# Tuning a nanobody against a monooxygenase

A proline sits where a short loop meets a helix on the target, a monooxygenase from Actinomycetes. Aromatic, polar and charged side chains surround it, forming the site addressed by this nanobody.

Target sequence: MLGLTVRWSLADAADGVEDRLATYVAETSHARFTGMAGLRFKIWRMVRGEWFEGCYVFATDEARAEFERTFTEGADTSPGSQIIGSSPILIEACDIVAVAEGWDGFAATPRC

Starting nanobody: EVQLVESGGGLVQAGGSLRLSCVASGITSDRFDMAWYRQPPGNERDWVATIAGDETYYADSVKGRFTVSRDNAKNTLYLQMNSLEPEDTATYYCWDWFYFIWGQGTLVTVSS

Folding the sequences together gives this model.
């Protein structure tokens, strides 16, 4: 399984958490995952007021398994959990059936 | 390769202060998602503090007494520990959230 999903609920998070998460991603997390060995790519996703999610696609099952094991051990105190104020509601390995790149390709998230 | 080396531990009287350092070598970004943990003798590791981007978070047991900070020019994470209590006696470890590595630890002993 090359995929990993980590989701937090935002339902009980403090006001302004979405902007704090976007700032954290733009200023810190994006740079740290950019070029990470064993990772093909990561998408940060959110529905404001509802949930925040990291979606990972790894190069190998071993890389996914090691990341998942280590992340799960410290999940309650991870940066995402600290910013949100609660632990992930989902940490789930999955198969990546396919990835398609449309004609317009990918656009990188701008750095601040 | 990334390595973390803690220093600054020692013997101190209750009410005293210490500053711990964690030097990170081999990091390719000057942004830190790092944490301090401690392991009291005969117990499990407990989370102490986290730096995530520009935000800091503390365990309830150390709030107001401990301060985490960083020096990006030196790739160093600090833990300033004030008003030390015998219950703070532990081996203190730093942890990096991108490389999933621990340092070797530095022993702090607080005598009554």

Nothing here was measured; every structure and every effect on binding is a prediction. Residues are numbered sequentially along each chain, not by an antibody scheme.

At the start, binder residues D33 (CDR1), A52 (CDR2) and W97 (CDR3) converged on that proline, target P79. CDR2 also reached target R20, Q82 and I83, while CDR3 extended to target R32, F67 and T70. Each design added a mutation to the best binder so far, the incumbent, and was compared with it.

## The helices bearing target R20, Y24 and Q82

With Y57F in CDR2, predicted affinity was higher. The tyrosine had hydrogen-bonded to target R20 and rested against Q82 and I83; phenylalanine gave up the bond but kept the packing. The ring apparently mattered more than its hydroxyl, although the contacts did not explain the gain. This design became the incumbent.

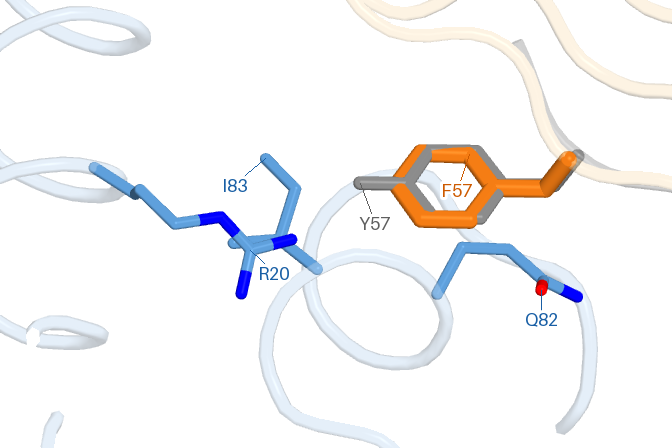
Y57F with target R20, Q82 and I83, showing the old side chain in gray, the new one in orange and target residues in blue. Here and below, any dashes link polar atoms that lie close in one sampled model; the text counts only contacts that most of the models share.

The expectation for D33I, in CDR1, was weaker binding. Isoleucine still touched target Y24 and P79 and added T28, but could not make the aspartate's hydrogen bond to Y24. Extra nonpolar contact seemed a poor trade for that bond, and D33 stayed.

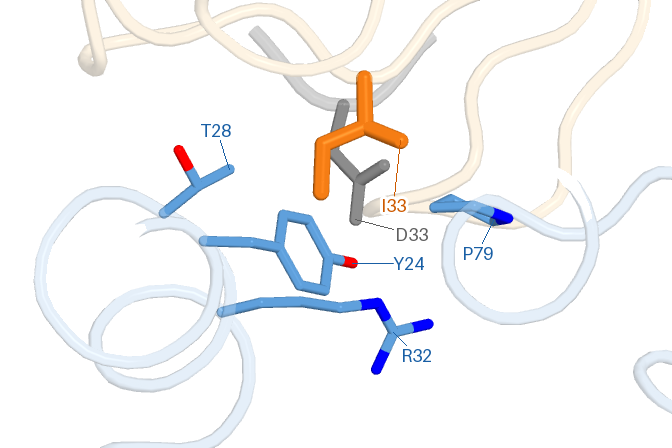
D33I with target Y24, T28, R32 and P79.

With F98W in CDR3, modelled binding went up. Phenylalanine had lain against target R32, F33 and M36, whereas tryptophan covered T28, A31 and R32. The broader indole may have fitted this stretch of helix better. F98W joined Y57F in the incumbent.

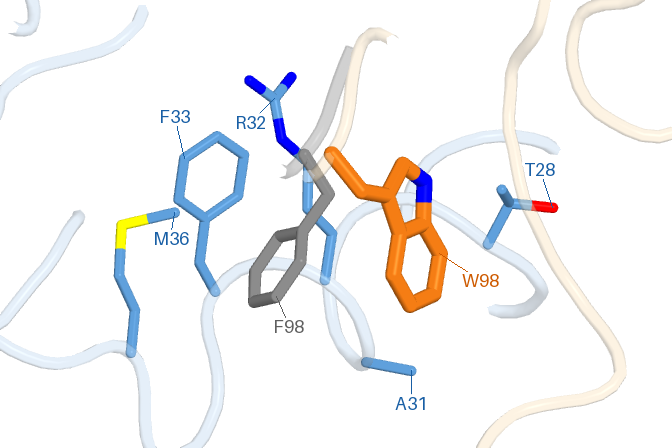
F98W with target T28, A31, R32, F33 and M36.

## The CDR2 turn

A52L was predicted to strongly disfavor complex formation. Leucine kept alanine's contact with target P79 and reached Q82, but binder D33 came away from P79 and binder F57 from target I83. The added bulk probably displaced its neighbors, and alanine was retained.

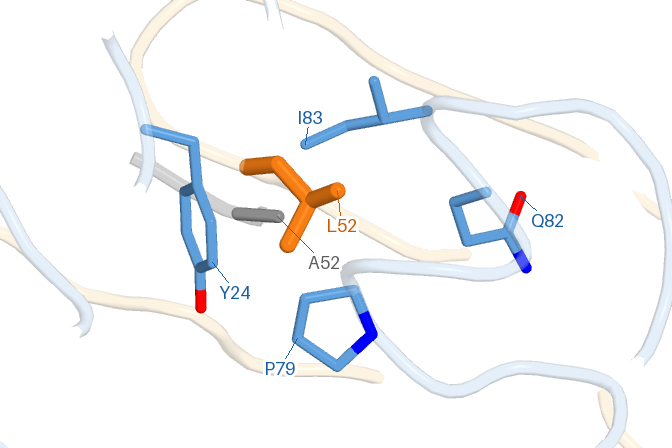
A52L with target Y24, P79, Q82 and I83.

In mutant G53L, computed binding was greatly diminished. Glycine had only grazed target Y24 and T28. Leucine leaned on target E27, and binder D54 no longer sat near that like charge. These changes did not account for the loss; perhaps the turn needed glycine's backbone freedom. The incumbent stood.

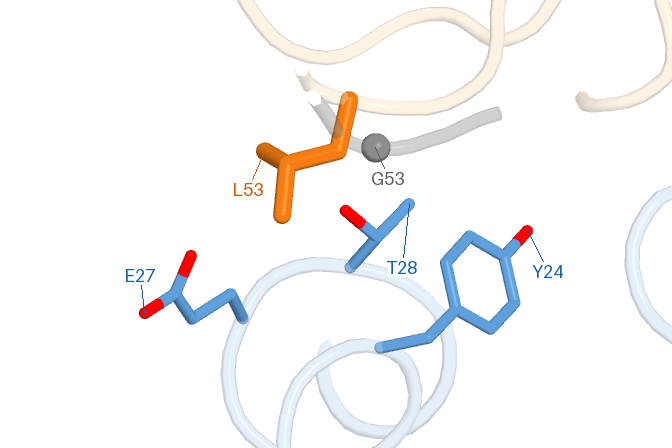
G53L with target Y24, E27 and T28.

## The CDR3 aromatics

Once W97L was in the sequence, predicted affinity was far lower. Tryptophan had spread across target F71, G74, S78 and P79, while leucine preserved only the backbone hydrogen bond to target R32. Binder W95 and W98 also lost contacts, suggesting that the indole helped seat the whole loop. W97 stayed.

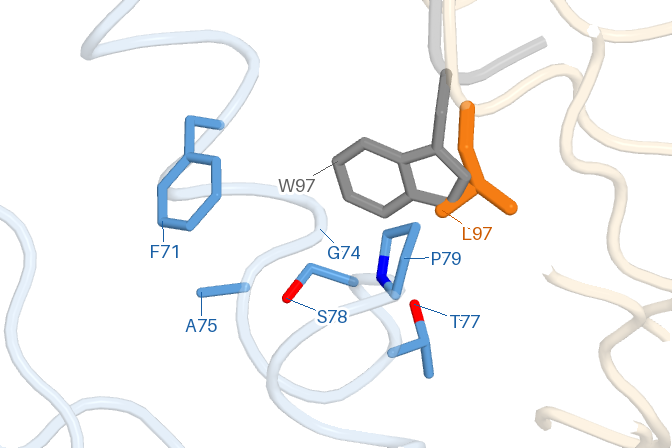
W97L with target F71, G74, S78 and P79.

The forecast for F100L was much weaker binding. Leucine touched target F67 and T70 just as phenylalanine had, so no missing partner explained the drop. A flat ring may have met F67 better than a branched chain could. The mutation was dropped.

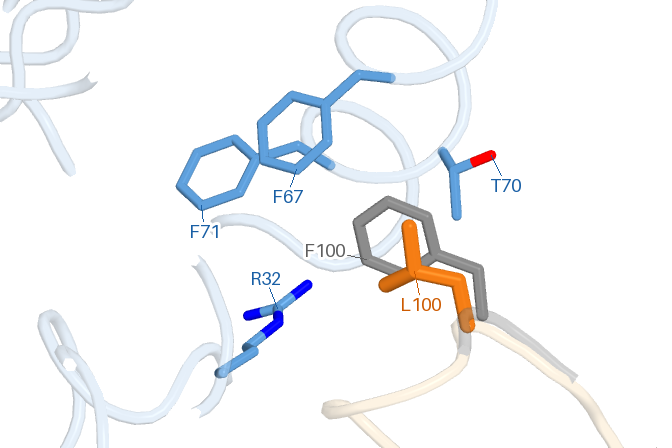
F100L with target R32, F67, T70 and F71.

## CDR1 and the charged edge of CDR2

With F32S in CDR1, predicted binding rose. Neither phenylalanine nor serine made lasting contact with the target, leaving the gain unexplained, though an effect on loop shape was possible. The incumbent now carried F32S+Y57F+F98W.

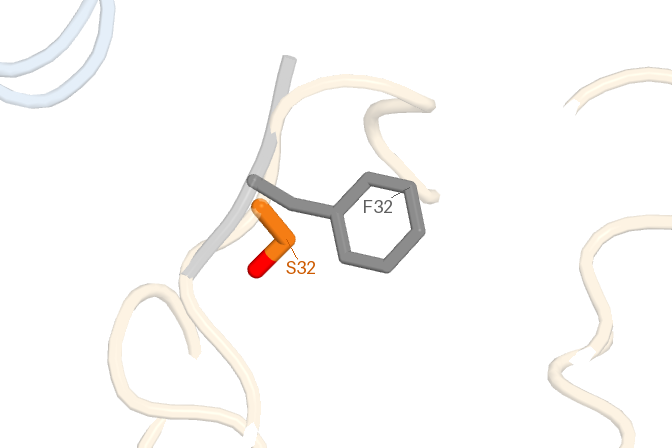
F32S, with no target residue near enough to be drawn.

G53R was computed to disfavor complex formation. Where glycine had scarcely met the target, arginine lay against target E27 and formed a salt bridge with it, and binder D54 was no longer close to E27. Even attractive charges did not beat glycine, again suggesting a need for flexibility or little bulk. G53 remained.

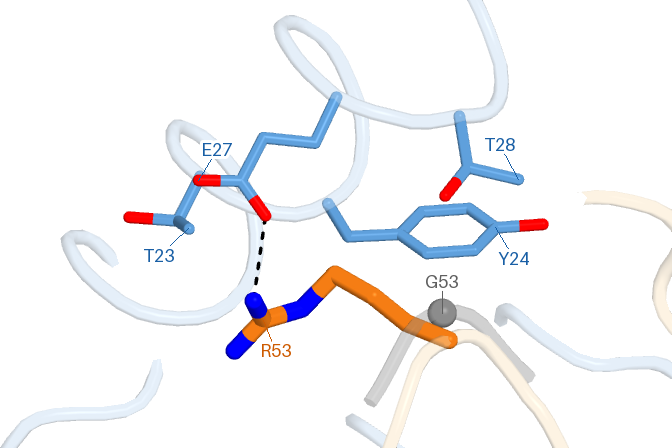
G53R with target T23, Y24, E27 and T28.

Mutant E55D showed diminished binding in the prediction. Both acids formed a salt bridge with target R20. Aspartate is one methylene shorter and may have reached the arginine with poorer geometry, but the contacts showed no difference. Glutamate was kept.

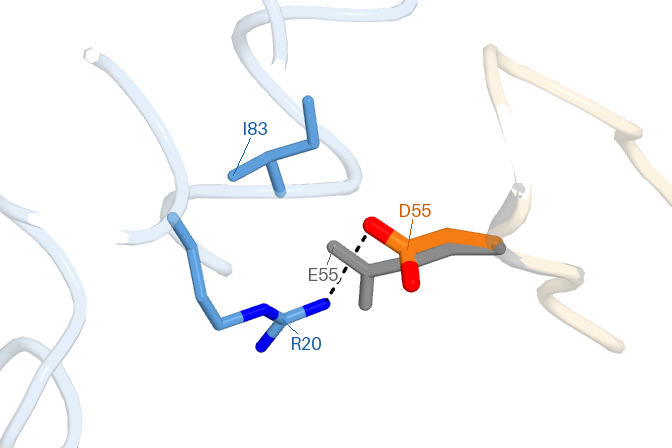
E55D with target R20 and I83.

## Around target F67 and Y24

With F100H in place, expected affinity was much lower. Histidine held on to target T70 but lost F67. New polar contacts appeared elsewhere, including a salt bridge from binder D33 to target R32, while binder W95 left T70 and W97 lost its backbone bond to R32. The smaller, more polar ring seemed to unsettle CDR3 and was not kept.

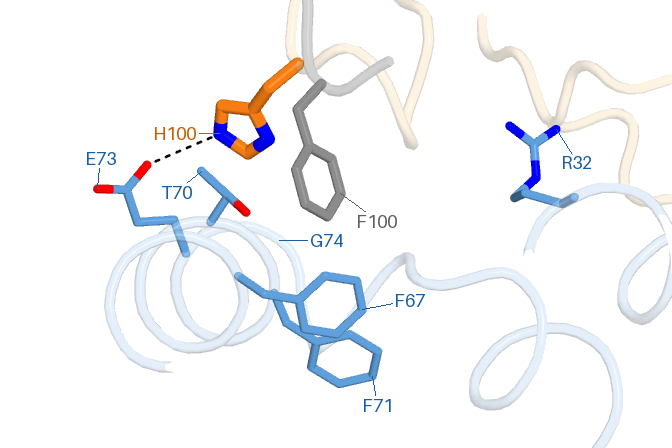
F100H with target R32, F67, T70, F71, E73 and G74.

D33H was expected to weaken binding severely. Aspartate had hydrogen-bonded to target Y24 and touched P79, but the histidine design could not be placed reliably on the target. Crowding by the ring was therefore only a possibility. The incumbent was unchanged.

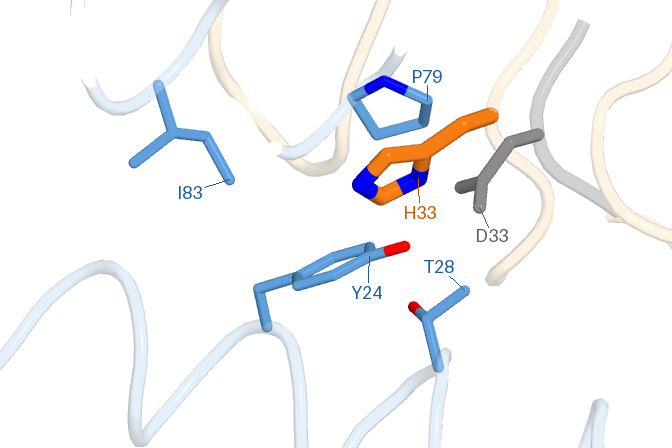
D33H with target Y24, T28, P79 and I83.

When F100L was made again, now alongside F32S, modelled binding went down. This time leucine retained target T70 but lost F67, consistent with that aromatic partner preferring a phenyl ring. The penalty was milder than before, but F100 still stayed.

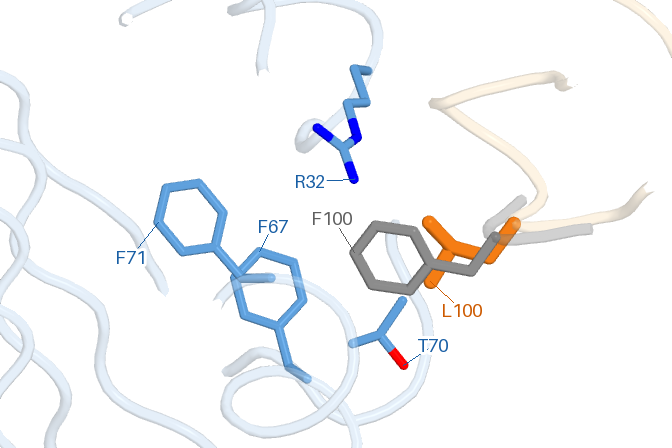
F100L with target R32, F67, T70 and F71.

D33Y was predicted to work heavily against complex formation and was discarded. No dependable arrangement emerged to show what replaced aspartate's contacts with target Y24 and P79. Together with isoleucine and histidine, tyrosine suggested that this spot suited a compact hydrogen-bond acceptor.

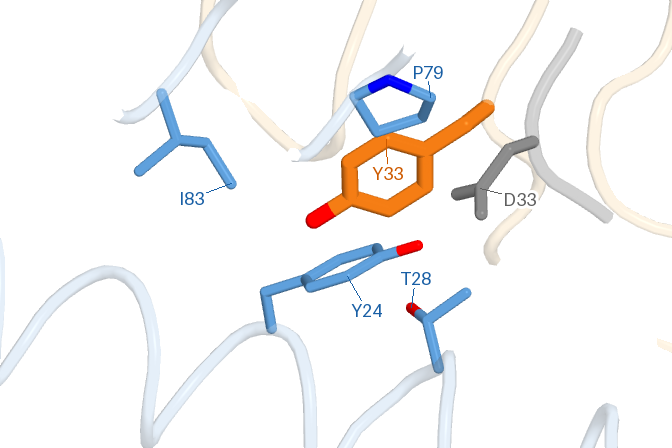
D33Y with target Y24, T28, P79 and I83.

## From target T70 to I83

In mutant F57Q, computed binding was sharply reduced. Phenylalanine had covered target Q82 and I83; with glutamine, the complex was too uncertain for its contacts to be read. A flexible amide was plausibly a poor substitute for a nonpolar ring, and F57 remained.

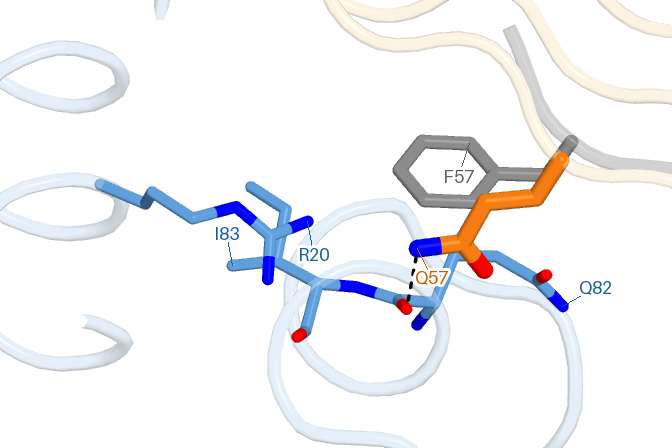
F57Q with target R20, Q82 and I83.

Once F100D was introduced, predicted affinity was far lower. Packing against target F67 and T70 vanished, and the carboxylate sat near the similarly charged target E73. Binder Y37 and W47, both in the framework, lost their hold on target T77, although other contacts formed. Repulsion probably compounded the loss of the ring. The incumbent stood.

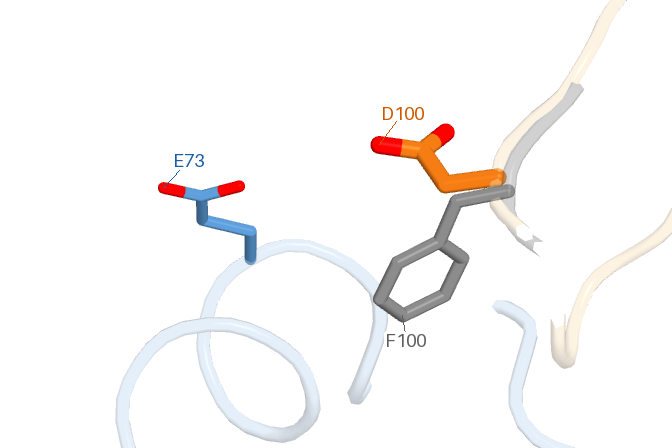
F100D with target E73, the old binder overlaid on the new pose.

The prediction for W95L, in CDR3, was weaker binding. Tryptophan had rested on target T70, whereas leucine found no stable partner, and binder F100 exchanged target F67 for E73. The large ring may have both reached the helix and positioned F100, and it was retained.

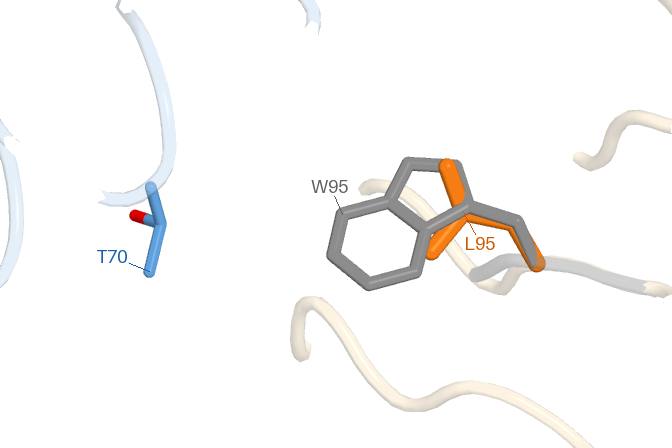
W95L with target T70.

With F57M, modelled binding fell steeply. Methionine still met target Q82 and I83, and some contacts appeared elsewhere, while binder W95 lost target T70. These shifts did not clearly explain so large a drop, but the results at position 57 pointed to a rigid ring mattering beyond hydrophobicity alone. The mutation was not kept.

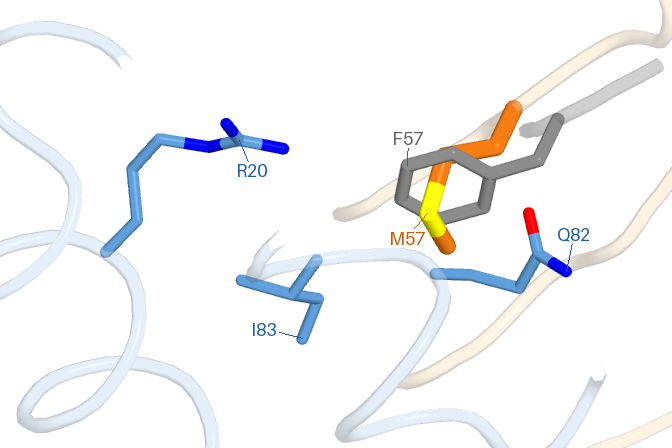
F57M with target R20, Q82 and I83.

## The whole interface

The best design was F32S+Y57F+F98W. It was predicted to bind far better than the starting nanobody, with a confidently modelled interface.

Final sequence: EVQLVESGGGLVQAGGSLRLSCVASGITSDRSDMAWYRQPPGNERDWVATIAGDETFYADSVKGRFTVSRDNAKNTLYLQMNSLEPEDTATYYCWDWWYFIWGQGTLVTVSS

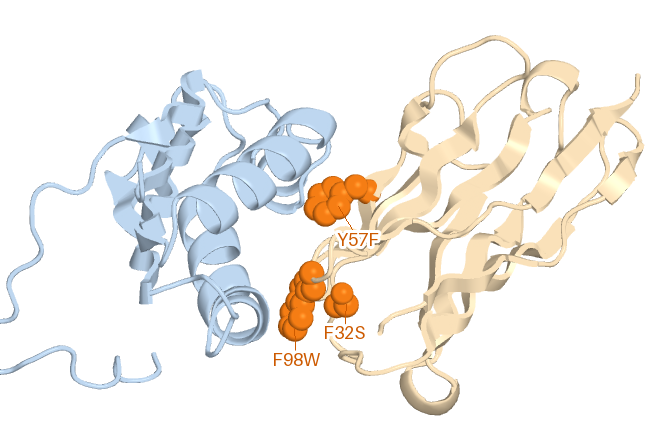
The final complex, with the target in pale blue, the binder in pale orange and the side chains of F32S+Y57F+F98W as orange spheres.

The predictions favored an aromatic CDR3: W97 across target G74, S78 and P79, F100 against target F67 and T70, W95 on T70, and W98 along target T28, A31 and R32. In CDR2, they preferred phenylalanine at 57 to cover target Q82 and I83. Among polar contacts, they favored binder D33 for its hydrogen bond to target Y24 and binder E55 for its salt bridge to target R20. Serine was preferred to phenylalanine at binder position 32, for no evident reason.

They argued against enlarging binder A52 or G53, putting rings or a nonpolar chain at 33, shortening E55, placing polar or negative side chains at 100, and trading the rings at 57, 95, 97 or 100 for nonaromatic chains.